Q: What are the target and the starting design?

A: The target is a small ribosomal subunit protein uS7 domain-containing protein from Cryptophyceae, possibly just one domain of it. The binder is a nanobody, numbered sequentially rather than by an antibody scheme. All structures here are modeled, so every effect on binding is a prediction.

Target: MSVNIKKKLLISAYLKLFLKQGKQGKTEKLLKLSFSNLKKIKQMNPLLLFLDFIKKARPFCEVKSLRIRGSIQKIPVIIKQNRQKSLVLRWLLTNTVSRNEKTIVESLSKELIETVALQSRTIKVCDEMHKSAELNKIFIQFKN

Starting design: EVQLVESGGGLVQAGGSLRLSCVASGITISDARLAWYRQPPGNERDWVATIYYFRTAYADSVKGRFTVSRDNAKNTLYLQMNSLEPEDTATYYCWDYDNRIWGQGTLVTVSS

Q: How does it sit?

A: It covers a target loop, Leu118 to Ser120, and the flanking helices. The binder's CDR2 lies against Leu118 and reaches Asp127, CDR1 meets Ser120 and Lys124, and CDR3 meets Gln119 and Lys124. Its framework touches Ala117 and Gln119. Each new design is compared with the baseline, the best so far.

Q: Would arginine in place of Tyr97 hurt binding?

A: No, it should help greatly, and this becomes the baseline. Like tyrosine, this CDR3 arginine rests on the target's Gln119 and hydrogen-bonds to its backbone. It adds a salt bridge to Glu114, despite the target's like-charged Arg99 nearby, while the binder's Tyr53 gains contact with Lys131. Either addition may contribute.

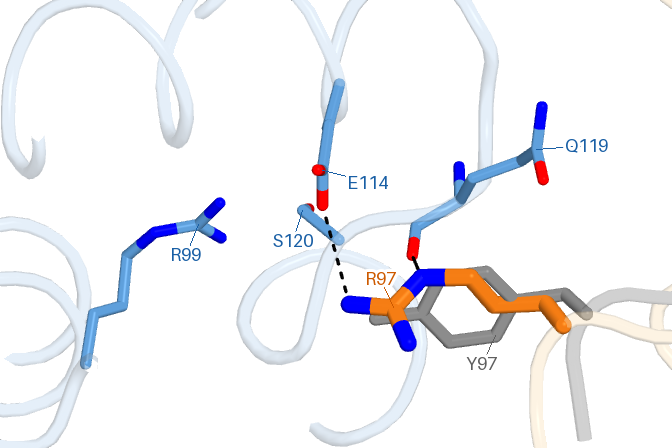
Arginine (orange) in place of Tyr97 (gray), with the target's Arg99, Glu114, Gln119 and Ser120 (blue). These views use one predicted model apiece and draw its polar contacts as dashes; a bond that most other predictions lack is treated as absent in the text.

Q: Might histidine in place of Arg33 bind more poorly?

A: No, binding should be similar, and the baseline stands. This CDR1 residue gives up the target's Ser120 and Lys124 but hydrogen-bonds to Gln119 and the Leu118 backbone, perhaps an even trade. The binder's Arg97 also loses its bridge to Glu114, so that pairing may be dispensable.

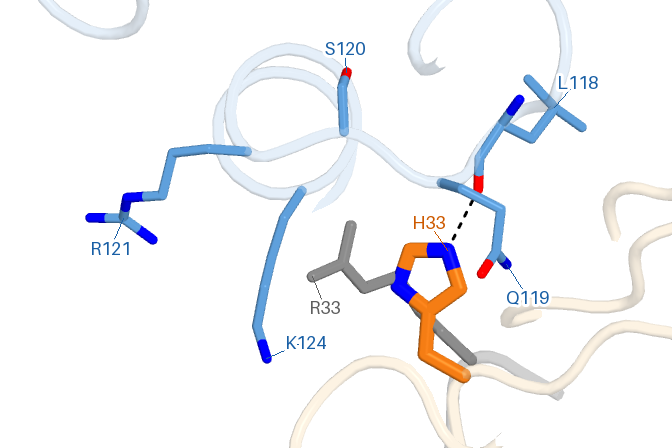
Histidine in place of Arg33, with target residues Leu118 to Arg121 and Lys124.

Q: Does lysine in place of Asp98 weaken or strengthen the grip?

A: It is predicted to weaken it. The CDR3 aspartate forms a salt bridge with the target's Lys124. Lysine brings the same charge as that partner and finds no lasting contact.

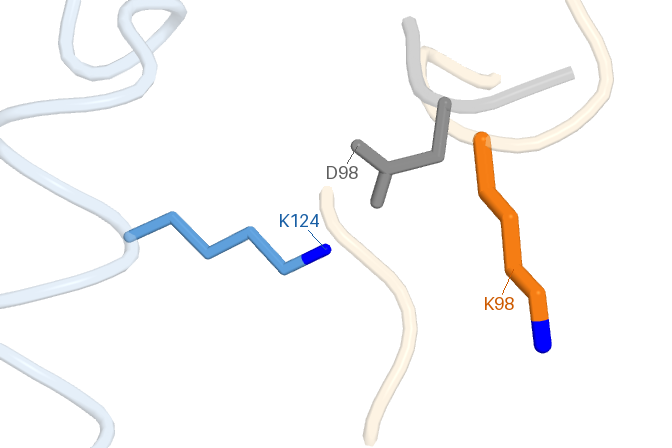
Lysine in place of Asp98, with the target's Lys124.

Q: How does methionine in place of Ala57 rate: helpful, harmful or neutral?

A: Very harmful, by prediction. The CDR2 alanine sits against the target's Leu118, and with methionine the binder has no reliable modeled placement. There may be no room for a longer side chain.

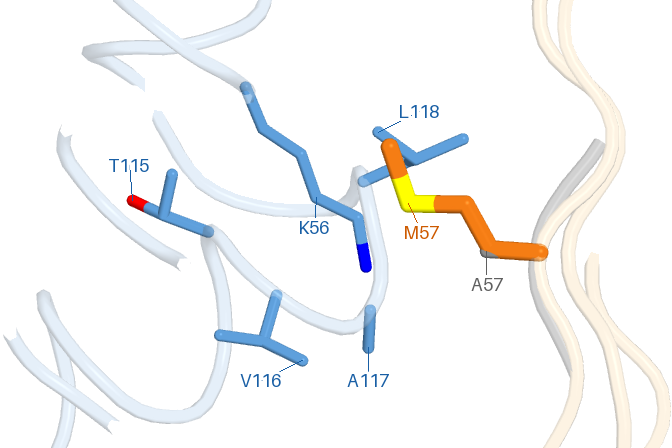
Methionine in place of Ala57, overlaid on the baseline pose, with the target's Lys56 and Thr115 to Leu118.

Q: True or false: phenylalanine in place of Tyr52, with serine in place of Arg97, changes binding very little.

A: False; predicted binding deteriorates. In CDR2, residue 52 keeps the target's Asp127 but loses Ile123. Serine hydrogen-bonds to Gln119, as the binder's Thr50 now does, but lacks arginine's packing there and its salt bridge. Either mutation could be responsible.

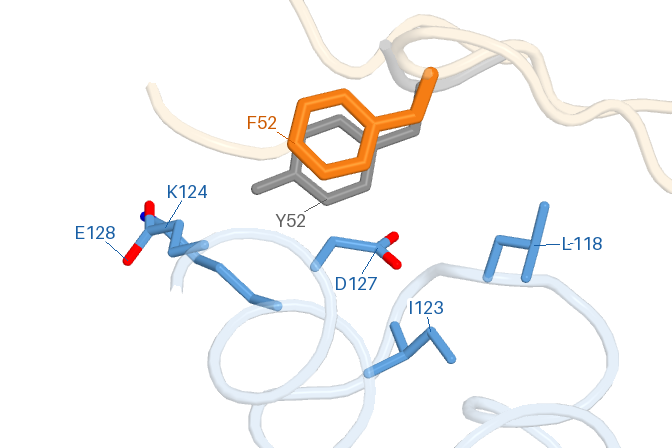
Phenylalanine in place of Tyr52, with the target's Leu118, Ile123, Lys124 and Asp127.

Q: Is leucine in place of Tyr53 worth it?

A: Not for binding; no change is expected. The CDR2 tyrosine lies against the target's Asp127 and Lys131, while leucine touches only Asp127. That Lys131 contact alone apparently counts for little.

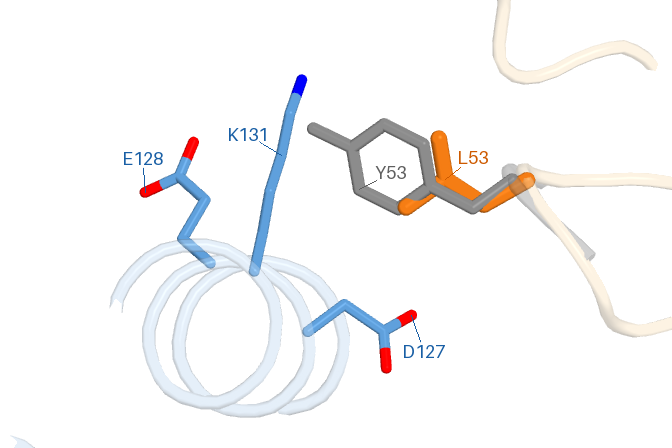
Leucine in place of Tyr53, with the target's Asp127, Glu128 and Lys131.

Q: Would tryptophan in place of Tyr53 hurt?

A: No, it should help, and it joins Arg97 in the baseline. The larger ring keeps the target's Asp127 and Lys131 and reaches His130, plausibly gaining by covering more of the helix. Elsewhere, the binder's Asp98 settles against Lys124, while Arg33 loses a hydrogen bond to the Gln119 backbone.

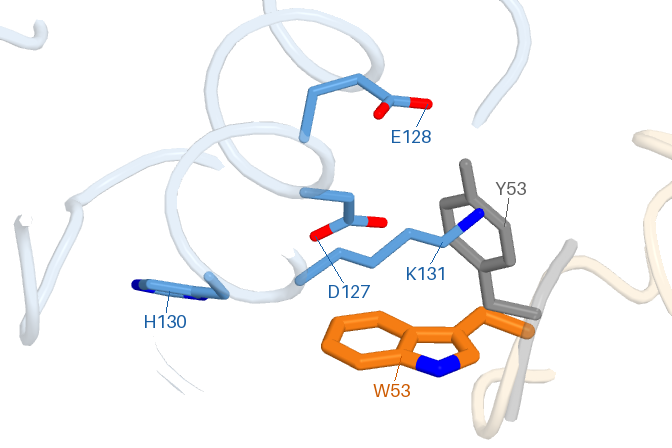
Tryptophan in place of Tyr53, with the target's Asp127, His130 and Lys131.

Q: Might tryptophan in place of Arg55 bind more poorly?

A: Yes, far poorer binding is expected. This CDR2 arginine hydrogen-bonds to the target's Lys56 backbone, lies along Leu118 and forms a salt bridge with Asp127. The tryptophan design yields no trustworthy arrangement, probably because a rigid, neutral ring cannot serve all those partners.

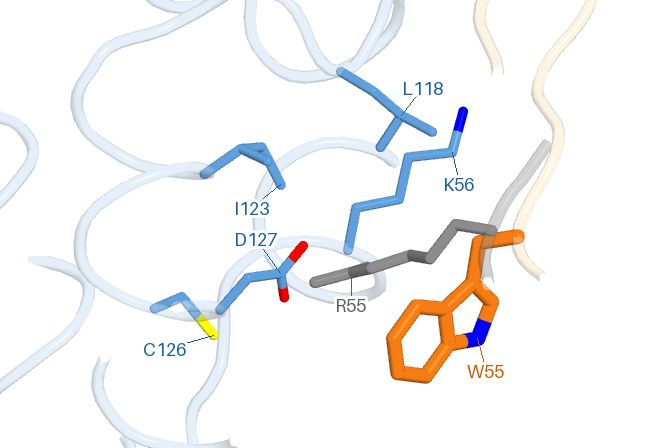
Tryptophan in place of Arg55, overlaid on the baseline pose, with the target's Lys56, Leu118, Ile123 and Asp127.

Q: Does arginine in place of Tyr52, with asparagine in place of Arg97, weaken or strengthen the grip?

A: The pair is predicted to weaken it. Arg52 forms a salt bridge with the target's Asp127 but gives up tyrosine's packing there and on Ile123. Asn97 keeps the backbone hydrogen bond to Gln119 without resting against it, and the binder's Trp53 leaves His130. Lost packing may outweigh the new charge pair, though the mutations' effects cannot be separated.

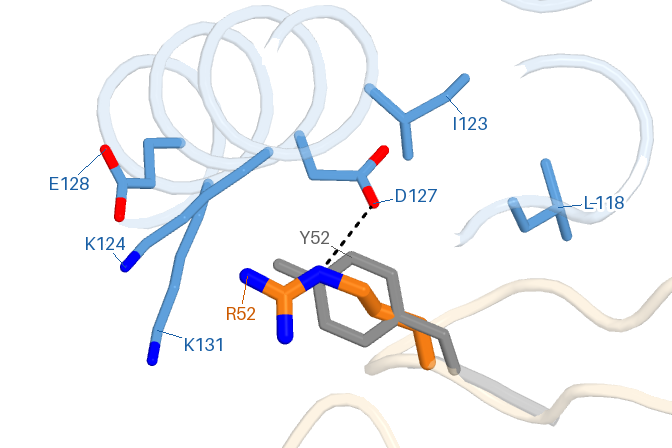
Arginine in place of Tyr52, with the target's Ile123, Lys124, Asp127 and Glu128.

Q: How do you rate serine in place of Ala35, with phenylalanine in place of Arg97?

A: Harmful, by prediction. In CDR1, alanine only grazes the target's Gln119, whereas serine hydrogen-bonds to it. Phenylalanine lies on Gln119 and Ser120, but residue 97's backbone hydrogen bond to the target disappears. The binder's Arg33 also shifts toward Leu118 and Asp127. The lost bond may matter, but neither mutation is assessed alone.

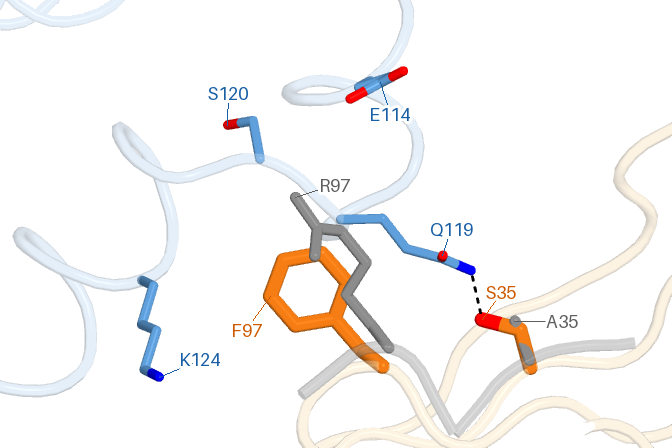
Phenylalanine in place of Arg97 and serine in place of Ala35, with the target's Glu114, Gln119, Ser120 and Lys124.

Q: True or false: aspartate in place of Trp95 changes binding very little.

A: False; predicted binding falls. Both CDR3 side chains hydrogen-bond to the target's Gln119, so that contact does not explain it. Packing shifts elsewhere, with the binder's Tyr52 leaving Ile123 and Trp53 trading Asp127 for Glu134. The bulky tryptophan may help support its neighbors.

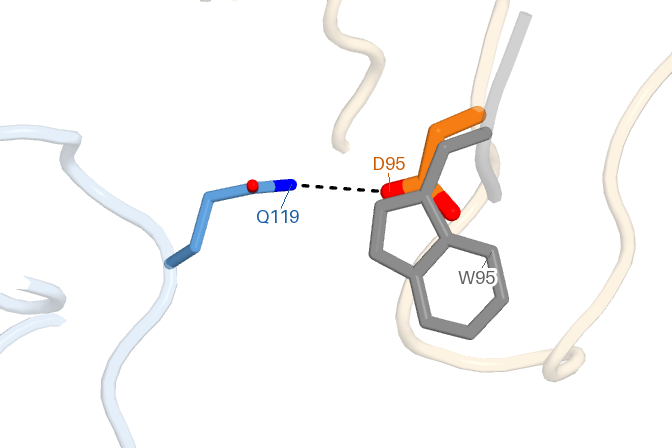
Aspartate in place of Trp95, with the target's Gln119.

Q: Is isoleucine in place of Thr56 worthwhile?

A: Not for binding, which should stay about the same. Either CDR2 side chain only brushes the target's Leu118, so extra hydrophobicity probably has little to act on. The baseline keeps threonine.

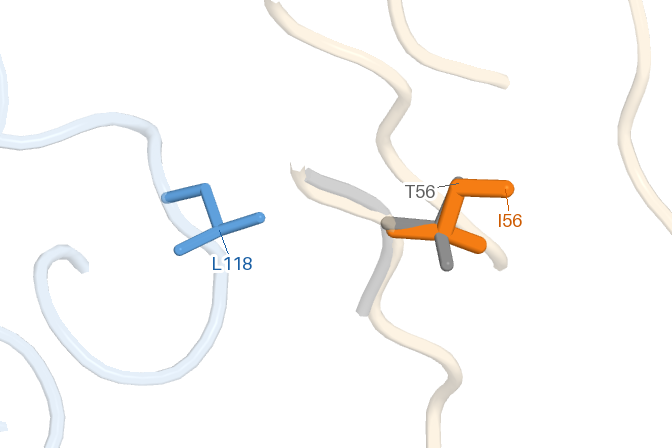
Isoleucine in place of Thr56, with the target's Leu118.

Q: Would glutamine in place of Ala57 hurt?

A: Yes, it is predicted to hurt badly. Alanine fits against the target's Leu118, while glutamine, like methionine, leaves the binder's position uncertain. Since one replacement is polar and the other hydrophobic, size is the likely problem.

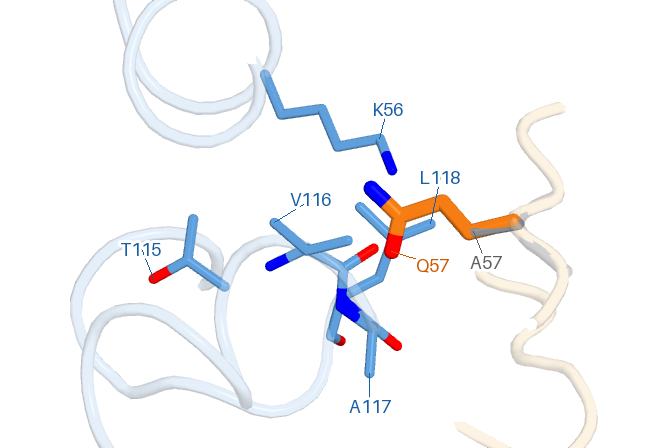
Glutamine in place of Ala57, overlaid on the baseline pose, with the target's Lys56 and Thr115 to Leu118.

Q: Might asparagine in place of Asp98 bind more poorly?

A: Yes, poorer binding is expected. Asparagine is similar in shape but neutral, and both the salt bridge and the packing with the target's Lys124 vanish. The binder's Trp53 also loses His130. Together with the lysine result, this suggests the negative charge matters.

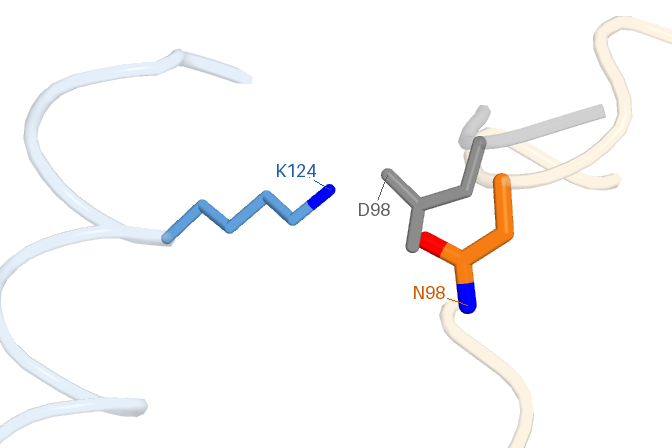
Asparagine in place of Asp98, with the target's Lys124.

Q: Do lysines in place of both Arg33 and Arg55 weaken or strengthen the grip?

A: They are predicted to weaken it sharply. Arg33 normally meets the target's Gln119, Ser120 and Lys124, and Arg55 links Lys56, Leu118 and Asp127. With lysines, no dependable binding geometry emerges, so charge alone seems insufficient. Arginine's broader hydrogen-bonding group may be needed, though which position matters is unresolved.

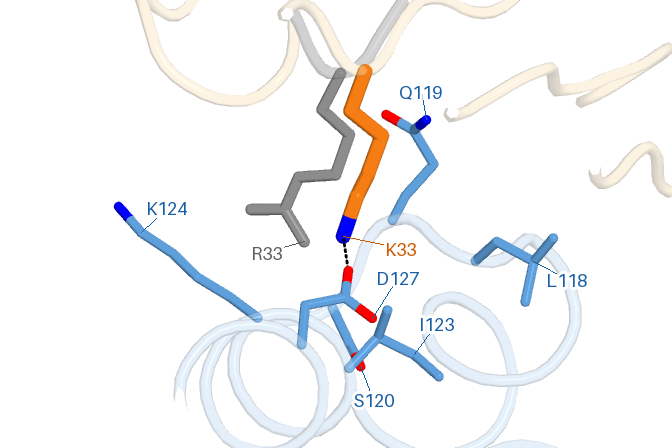
Lysine in place of Arg33, with the target's Gln119, Ser120, Lys124 and Asp127.

Q: How do you rate tryptophan in place of Arg97, with lysine in place of Arg100?

A: Helpful, by prediction, and both enter the baseline. Tryptophan keeps the hydrogen bond to the target's Gln119 backbone and spreads across Gln119, Ser120, Arg121 and Lys124. The binder's Arg33 shifts to the Leu118 backbone and a salt bridge with Asp127. Neither side chain at CDR3 position 100 holds a steady contact, so the broad ring is a plausible explanation, though its effect is not isolated.

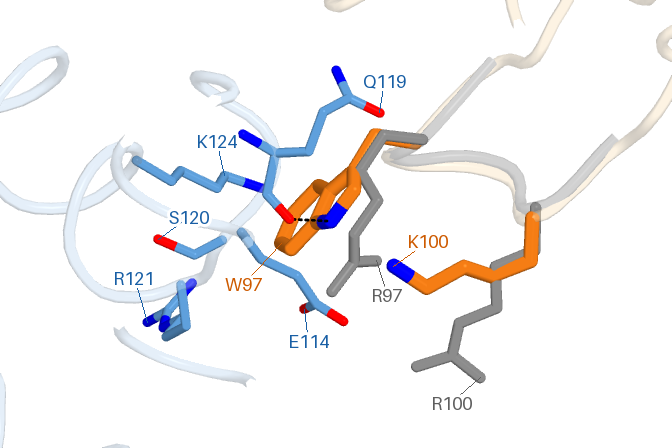
Tryptophan in place of Arg97 and lysine in place of Arg100, with the target's Gln119, Ser120, Arg121 and Lys124.

Q: Which design is best overall?

A: That last one, carrying Trp53, Trp97 and Lys100. It is predicted to bind far better than the start, with a confidently modeled interface.

Final design: EVQLVESGGGLVQAGGSLRLSCVASGITISDARLAWYRQPPGNERDWVATIYWFRTAYADSVKGRFTVSRDNAKNTLYLQMNSLEPEDTATYYCWDWDNKIWGQGTLVTVSS

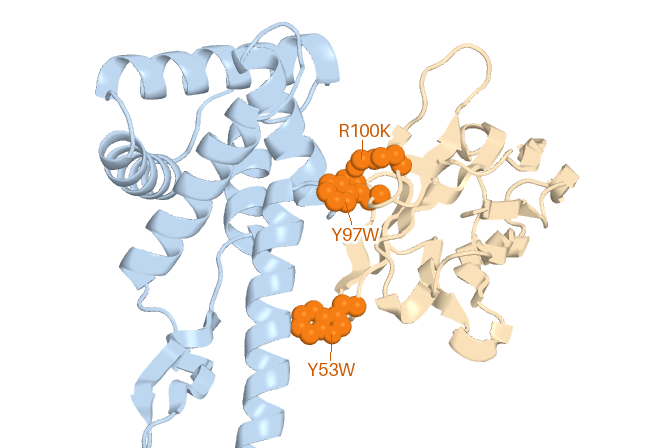
The final complex, with the target pale blue, the binder pale orange and the side chains that differ from the start as orange spheres.

Q: What does this target want from a binder?

A: The predictions favor a close fit around the target's Leu118, with the binder's small Ala57 beside it and Arg55 reaching between the Lys56 backbone and Asp127. They favor a negative charge at binder position 98, facing Lys124, and tryptophan at 53, covering His130 and Lys131. Around the target's Gln119, they favor Trp95 and a large residue at 97 that both packs and hydrogen-bonds to the backbone: arginine does well, and the best design has tryptophan.

Binder position 56 tolerates isoleucine and 33 tolerates histidine, without predicted gain. The changes to avoid are longer side chains at 57, replacing Arg55, removing the charge at 98 and putting aspartate at 95. Keeping Tyr52 is prudent, although its replacements appear only alongside other mutations.